The target is a YwqK family antitoxin from a toxin-antitoxin system of an unclassified Reichenbachiella, and the sequence shown may be just one domain of the protein. Its binding site lies mostly on beta strands, where aromatic and aliphatic side chains mix with charged ones.

Target sequence: MSKMTFSVLLLGMGWMLIQSCKTKQVQPTEDFSFKHYQSITLDHGDSLVKFHISENPEDIETDFSKDYYWFKVDRIGHSQGQYTGKLLDGSYEVIDQKDKSLMRKGEFTEGLQSGQWIEWYPGGEVIRAAYEYAEGEKEGSFLKQNPTGSPLMKGSYSKDQLNGKVDYYQSDTLQWTIRYRMGVPQDTIQ

The starting binder is a 66-residue miniprotein with two helices: MSELEELIREFYALGRRHHQVMDEIEKALMDGADSDELSELEAEADAIYEEMMRVAAEINRLEREQ

In silico complex, binder last:
Amino acid sequence: MSKMTFSVLLLGMGWMLIQSCKTKQVQPTEDFSFKHYQSITLDHGDSLVKFHISENPEDIETDFSKDYYWFKVDRIGHSQGQYTGKLLDGSYEVIDQKDKSLMRKGEFTEGLQSGQWIEWYPGGEVIRAAYEYAEGEKEGSFLKQNPTGSPLMKGSYSKDQLNGKVDYYQSDTLQWTIRYRMGVPQDTIQ
Amino acid sequence: MSELEELIREFYALGRRHHQVMDEIEKALMDGADSDELSELEAEADAIYEEMMRVAAEINRLEREQ
């Protein structure tokens, strides 16, 4: 029951993020700042990649330790601590061209992964993995499932490292729980 | 070092390696890796996970016998 609820929440949150790309340009009023998003689609043959960039991005000071995603000419690139072209900002989707199912979905904020990131098995019916990101780092809950939609692992990250309880499953049954502290296992909990 | 202690150490090492492969899969997805590259990484993650479960079962067996 909780596994299905978790999956539904992830899908619903992804839907809400898509709605933000429909924001109309705000009409000028005094002392008003706003962002405009440009939607771009790249055709990679077997898949389409749909994403957004800010049409009026402000220059940012980058964090040397973080991986920034950007668009230049006709491709998405990424680089640590710096960028060229225009930063990705807004929703990001990868769609299978044959059956139009979602393969991946997430969002960027100023070139950094943010919010929920979801991957599906082929056909788009079953979540393969879901992660939470903050400012380009895994931060929050994650879930990995087998192709039938049963959990394989559940847990959480802090700053790209496992942190807290991580549950490990086999045959739809919890087998082990390991408590982590910043990537280091502390104890096995059964 | 006892057999049980060695197995526990092995279980944690497999867990760390599994986490690393999971990170590699996510980076490969973002880099546009093709289906063959992803399949190889996923198979590696699955194999590590299965070995983790086998080692965990042996740990449980030894603990029950004590």

All structures here are computed, so every binding effect is a prediction and none is a measurement. Each round alters the parent sequence, meaning the best design so far, and is judged against it.

## Round 1: E42M, A56E

With E42M and A56E in helix 2, the binder is predicted to bind worse. In the parent sequence, Glu42 forms a salt bridge with target Arg128, and Ala56 rests on target Trp176. The variant has no reliable pose. A nonpolar group beside arginine or a charge against tryptophan could each be unfavorable. Both changes are dropped.

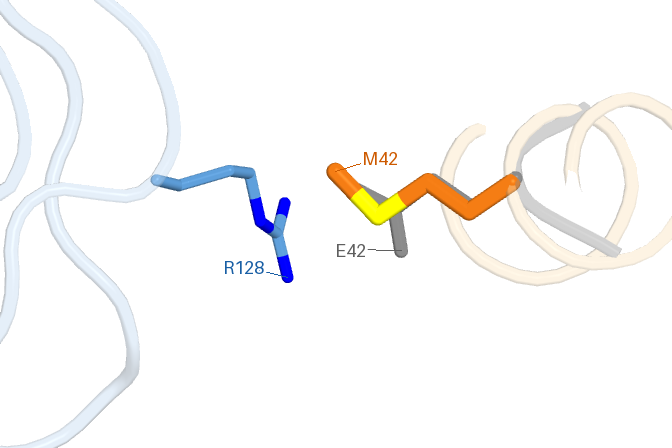
E42M near target Arg128, with the variant overlaid on the earlier pose, the old side chain gray, the new one orange and target residues blue. Dashes in these pictures mark polar contacts in a single prediction; some don't hold up in repeat predictions, and the text doesn't count them.

## Round 2: E42L, A57Q

Pairing E42L with A57Q also has a negative predicted effect. Leucine cannot pair with target Arg128, while binder Ala57 only grazes target Trp176. The pose is again uncertain. A hydrophobic residue at 42 is a plausible shared cause, but neither round tests it alone. The parent sequence stays.

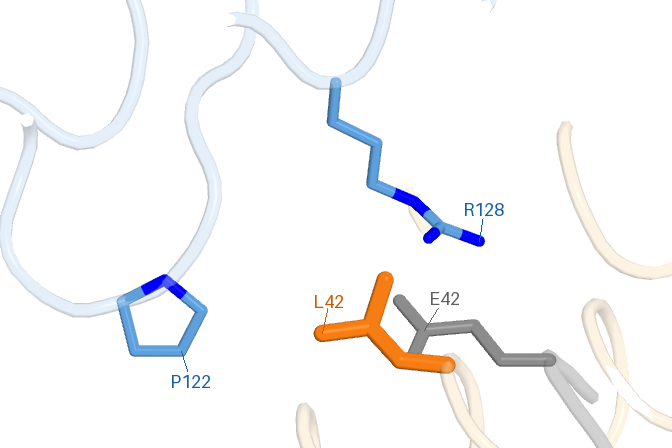
E42L beside target Pro122 and Arg128.

## Round 3: Y12I

Y12I, in helix 1, is predicted to diminish binding and is discarded. Binder Tyr12 lies against target Ile178 and Pro185 and hydrogen-bonds to Thr188. Isoleucine is shorter and lacks both ring and hydroxyl, which may be why the model cannot place this variant with confidence.

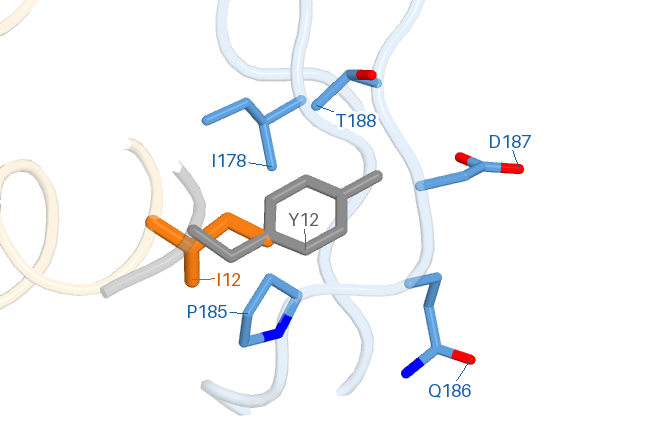
Y12I with target Ile178, Pro185 and Thr188.

## Round 4: H19E

H19E comes out ahead in the prediction and joins the parent sequence. In helix 1, His19 hydrogen-bonds to target Tyr157 and contacts Tyr157 and Leu162, whereas glutamate only brushes them. Elsewhere, binder Glu50 gains a hydrogen bond to target Gln170 and Met53 meets target Tyr168, but binder Tyr12 and Asp31 lose hydrogen bonds. These contacts do not readily explain the gain.

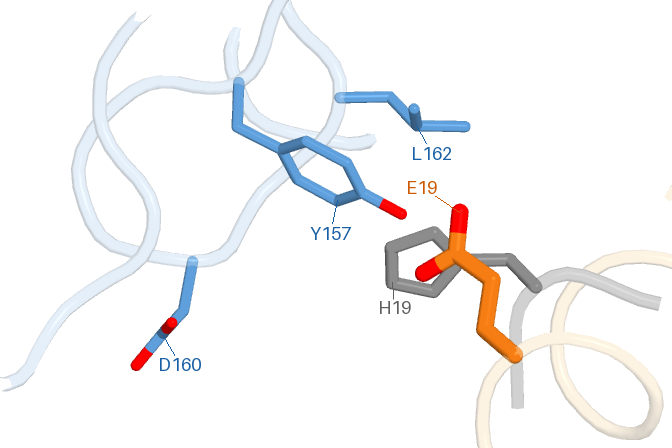
H19E near target Tyr157, Asp160 and Leu162.

## Round 5: E19L, M30Y

Together, E19L and M30Y are predicted to destabilize the complex severely. Binder Met30, late in helix 1, nestles among target Tyr69, Tyr92, Phe108 and Trp117. A rigid tyrosine may not fit where flexible methionine does, and Leu19 removes the charge just added. No dependable pose emerges to separate these explanations, and neither change is kept.

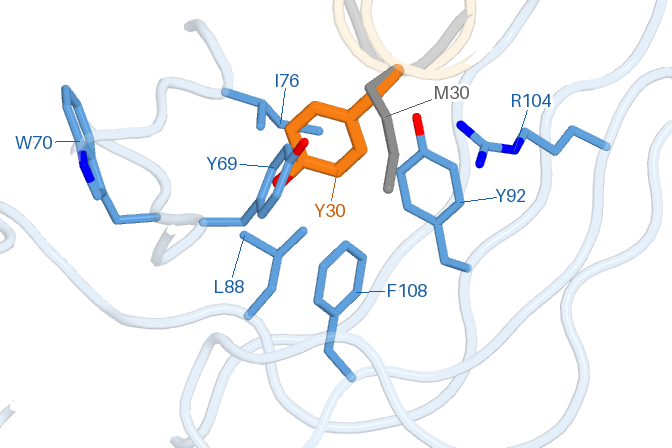
M30Y near target Tyr69, Tyr92 and Phe108, with the variant overlaid on the earlier pose.

## Round 6: I8K, A56V

The predicted effect of I8K with A56V is positive, and both carry forward. In helix 1, Ile8 has no lasting target contact, but Lys8 reaches target Trp176. Across the binder, Val56 covers target Gln175 as well as the Trp176 that alanine touches. Binder Phe11 also meets Trp176, and Asn60 hydrogen-bonds to the target's Gln175 backbone. Fuller packing around the tryptophan probably helps, though the credit cannot be divided.

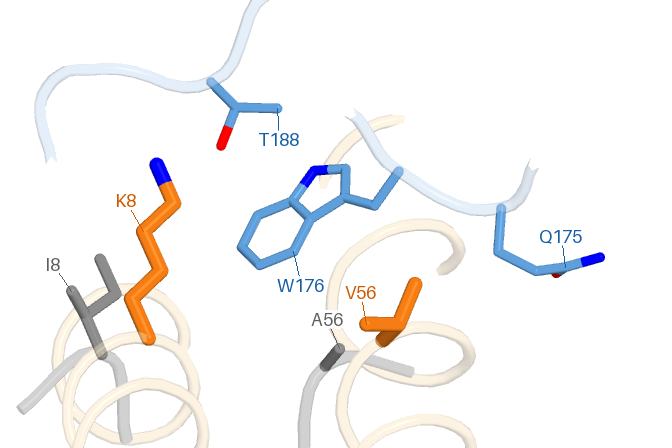
A56V and I8K with target Gln175, Trp176 and Thr188.

## Round 7: M22E, L29K

A binder carrying M22E and L29K, both in helix 1, is predicted to bind better and becomes the parent sequence. Lys29 keeps leucine's packing against target Arg104 and Glu119, adding a salt bridge to Glu119 and a backbone hydrogen bond with Arg104. Glu22 only skims target Lys144, against which methionine packs. Better charge matching may outweigh the costs: Lys29 lies near the positive target Arg128, and binder Glu26 loses its salt bridge to target Lys138.

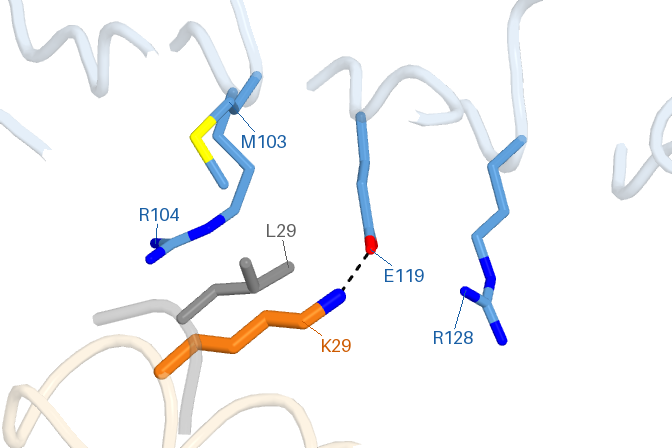
L29K among target Arg104, Glu119 and Arg128.

## Round 8: E5H, Y49W, M53I, V56Q

The combination of E5H, Y49W, M53I and V56Q falls far behind in the prediction and is set aside. Binder Tyr49, in helix 2, hydrogen-bonds to the backbone of target Leu152 and Tyr169. Tryptophan loses these bonds and lies on target Tyr168 instead. Ile53 gives up most of methionine's packing, Gln56 loses target Gln175, and position 5 stays clear of the target. The binder shifts, plausibly because helix 2 no longer fits the strands.

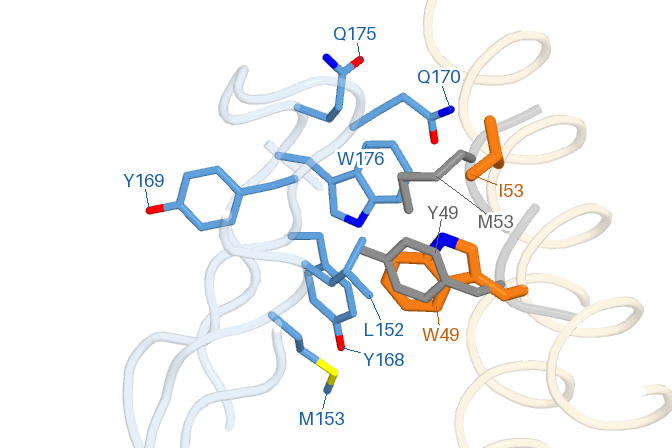
Y49W and M53I with target Leu152, Tyr168, Tyr169 and Gln170.

## Round 9: G32F

G32F is predicted to boost binding and is retained. Gly32, in the loop between the binder's helices, scarcely reaches target His44. Phenylalanine settles against target His44, Val49 and Val94, so the likely benefit is burial of a largely nonpolar patch that glycine leaves open. Binder Glu26 also regains its salt bridge to target Lys138.

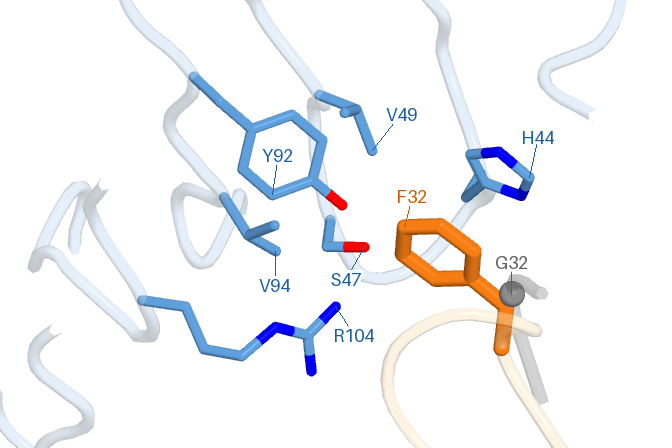
G32F beside target His44, Val49 and Val94.

## Round 10: N60K

N60K leaves predicted binding essentially unchanged and is not adopted. Late in helix 2, lysine keeps asparagine's hydrogen bond to the target's Gln175 backbone, adds one to that side chain, and leans on Gln175 and Trp176. Binder Lys8 meanwhile loses the tryptophan, perhaps offsetting these additions.

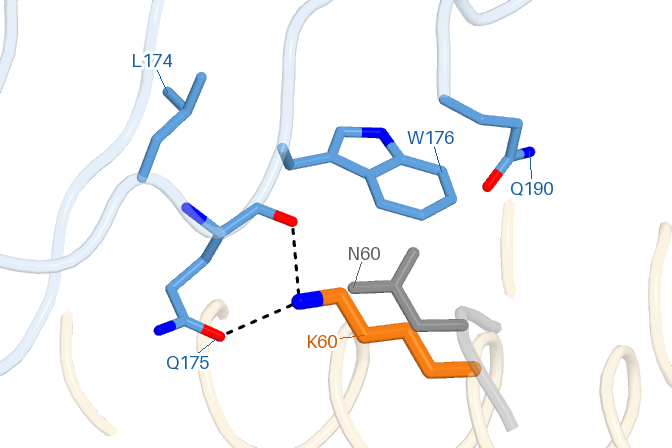
N60K with target Gln175 and Trp176.

## Round 11: E22W, F32T, E42Y, M52W

For E22W, F32T, E42Y and M52W together, the predicted effect is strongly negative. Binder Trp22 and Tyr42 give up the salt bridges that the glutamates now make with target Lys144 and Arg128. Thr32 leaves the target's valine patch, and Trp52 lies on target Leu152 and Met153 instead of Tyr168. The new rings find contacts in a shifted pose, but these apparently do not replace what is lost. The parent sequence stands.

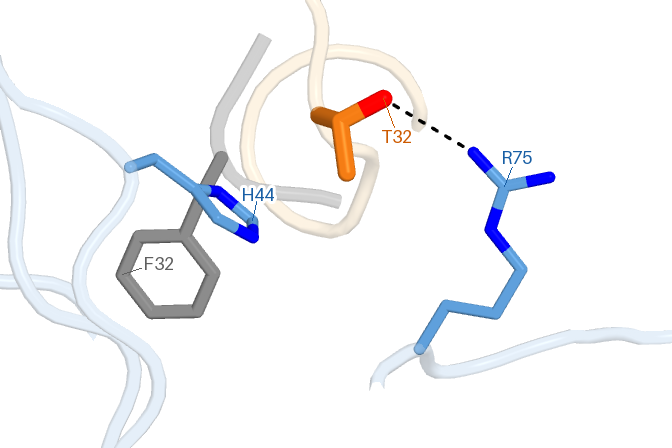
F32T near target His44 and Arg75, with the old binder overlaid on the new pose.

## Round 12: F11M, E42R, M52K, V56G

F11M, E42R, M52K and V56G are jointly predicted to bind much worse, and none is kept. Binder Phe11 sits against target Tyr168, Trp176 and Ile178, while methionine reaches Pro185 instead. Lys52 and Gly56 retain little contact with those target rings. Arg42 pairs with target Glu119 but puts a positive charge beside Arg128. The pose moves, and weakened hydrophobic packing is a likely contributor.

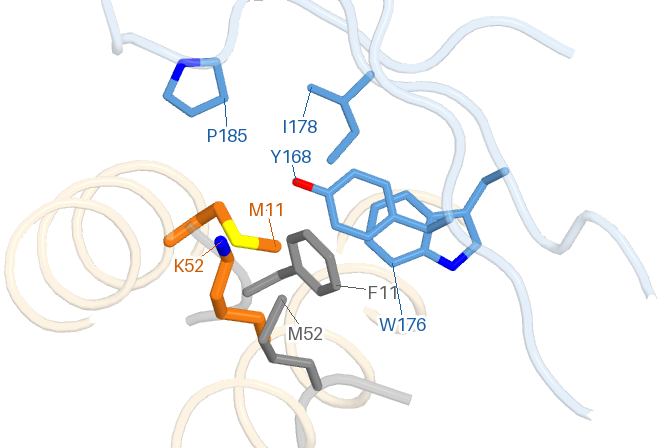
F11M and M52K with target Tyr168, Trp176, Ile178 and Pro185.

## Round 13: D36E, E63M

D36E with E63M makes no real difference in the prediction, so the parent sequence remains. These changes lie at opposite ends of helix 2, and position 36 has no persistent contact in either form. Met63 trades a hydrogen bond with target Gln190 for packing on Trp176, which binder Lys8 again loses. The exchange seems roughly even.

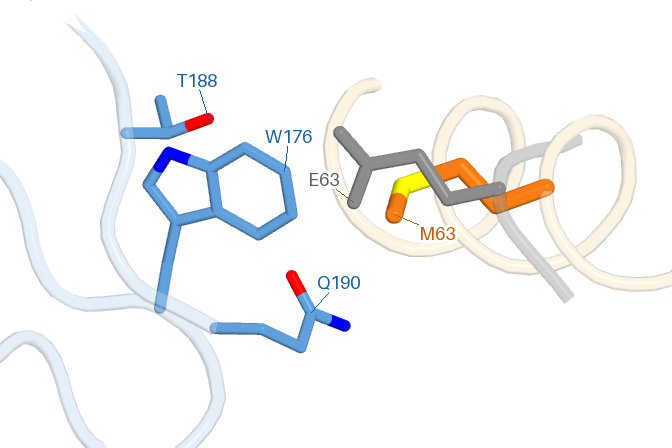
E63M near target Trp176, Thr188 and Gln190.

## Round 14: K27Q, N60K

The predicted effect of K27Q with N60K is neutral, and the pair is left behind. Gln27 hydrogen-bonds to target His78, where lysine has no stable partner, and Lys60 again adds a bond to target Gln175. Such bonds may gain little because they replace bonds to water.

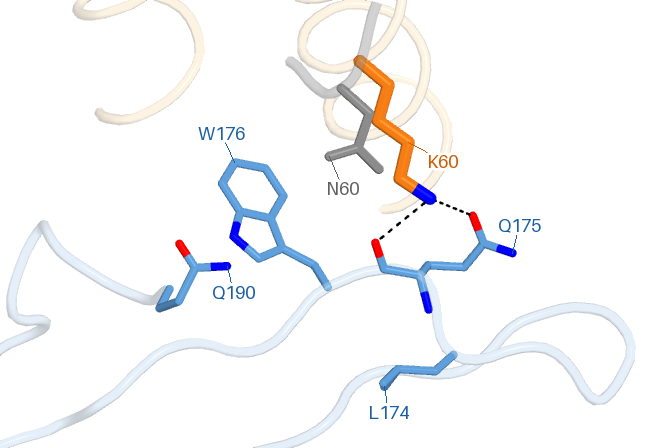
N60K beside target Leu174, Gln175 and Trp176.

## Round 15: R9Q, E42D, I59A, N60K

R9Q, E42D, I59A and N60K together are predicted to stabilize the complex, and all enter the parent sequence. Binder position 9 remains out of contact. The shorter Asp42 keeps the salt bridge to target Arg128, and Ala59 touches target Trp176 as isoleucine does. Lys60 adds its bond to target Gln175, and binder Lys8 reaches target Thr188. N60K is neutral alone, so the gain presumably needs the other changes, but the contacts do not show which.

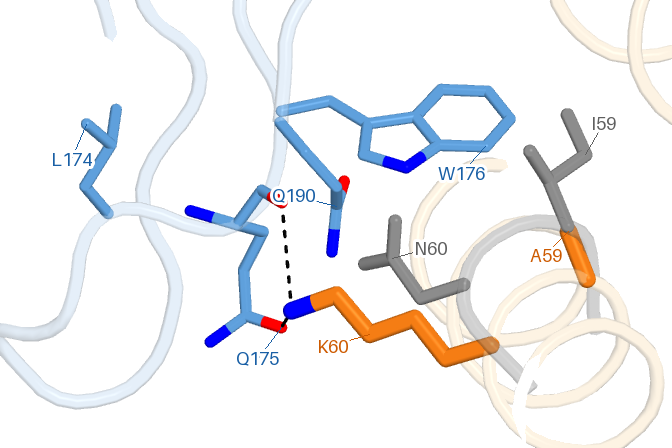
N60K and I59A near target Gln175 and Trp176.

## Round 16: D42S

With D42S, predicted binding stays about level, and aspartate is kept. Serine loses the salt bridge to target Arg128 and makes no lasting contact. That bridge therefore seems dispensable here, and its loss alone is unlikely to explain the earlier setbacks involving position 42.

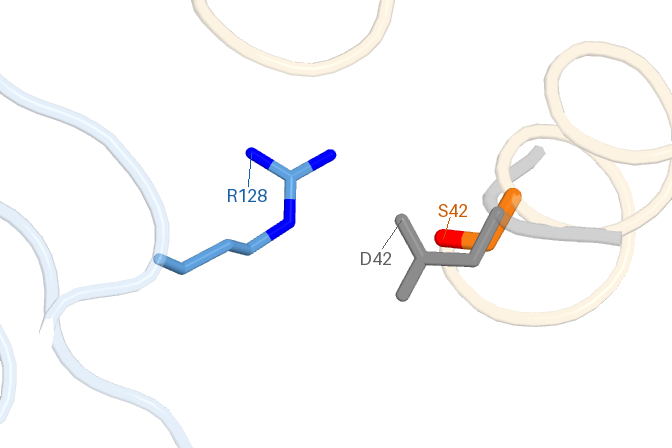
D42S beside target Arg128.

## What this target wants

The best design is that of round 15, which is predicted to bind far better than the starting binder: MSELEELKQEFYALGRRHEQVEDEIEKAKMDFADSDELSELDAEADAIYEEMMRVVAEAKRLEREQ

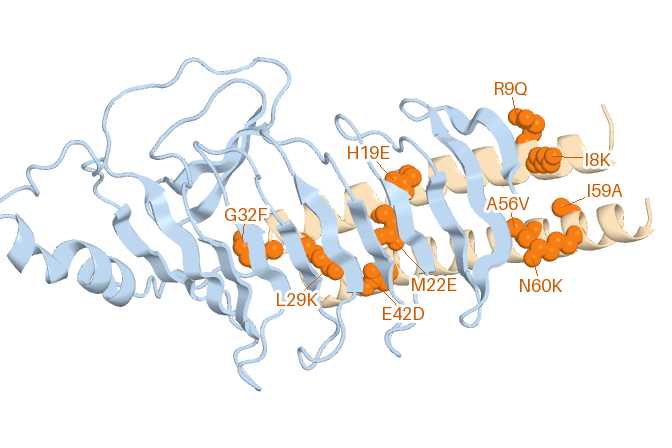
The final complex, with the target pale blue, the binder pale orange and side chains that differ from the start as orange spheres.

The predictions favor packing at both ends of the site. At one end, binder Phe11, Tyr12, Met52, Met53 and Val56 cover the strands around target Tyr168, Trp176 and Ile178, beside Tyr49 and its hydrogen bonds to the target backbone. At the other, flexible Met30 fits among target aromatics, and a ring at 32 covers target His44 and Val49. Single changes support the aromatics at 12 and 32, while the evidence for the rest comes from combinations.

Between these patches, the models favor complementary charges: acids at binder 19, 22 and 26 facing target Lys144, Arg128 and Lys138, and lysine at 29 facing target Glu119. Position 42 accepts an acid or serine, and 60 accepts asparagine or lysine.

The predictions argue against isoleucine at 12 and, less directly, against larger rings at 30 and 49, hydrophobic or positive residues at 42, and stripping nonpolar side chains from the target's Trp176 patch. Extra hydrogen bonds at the edges bring little predicted benefit by themselves.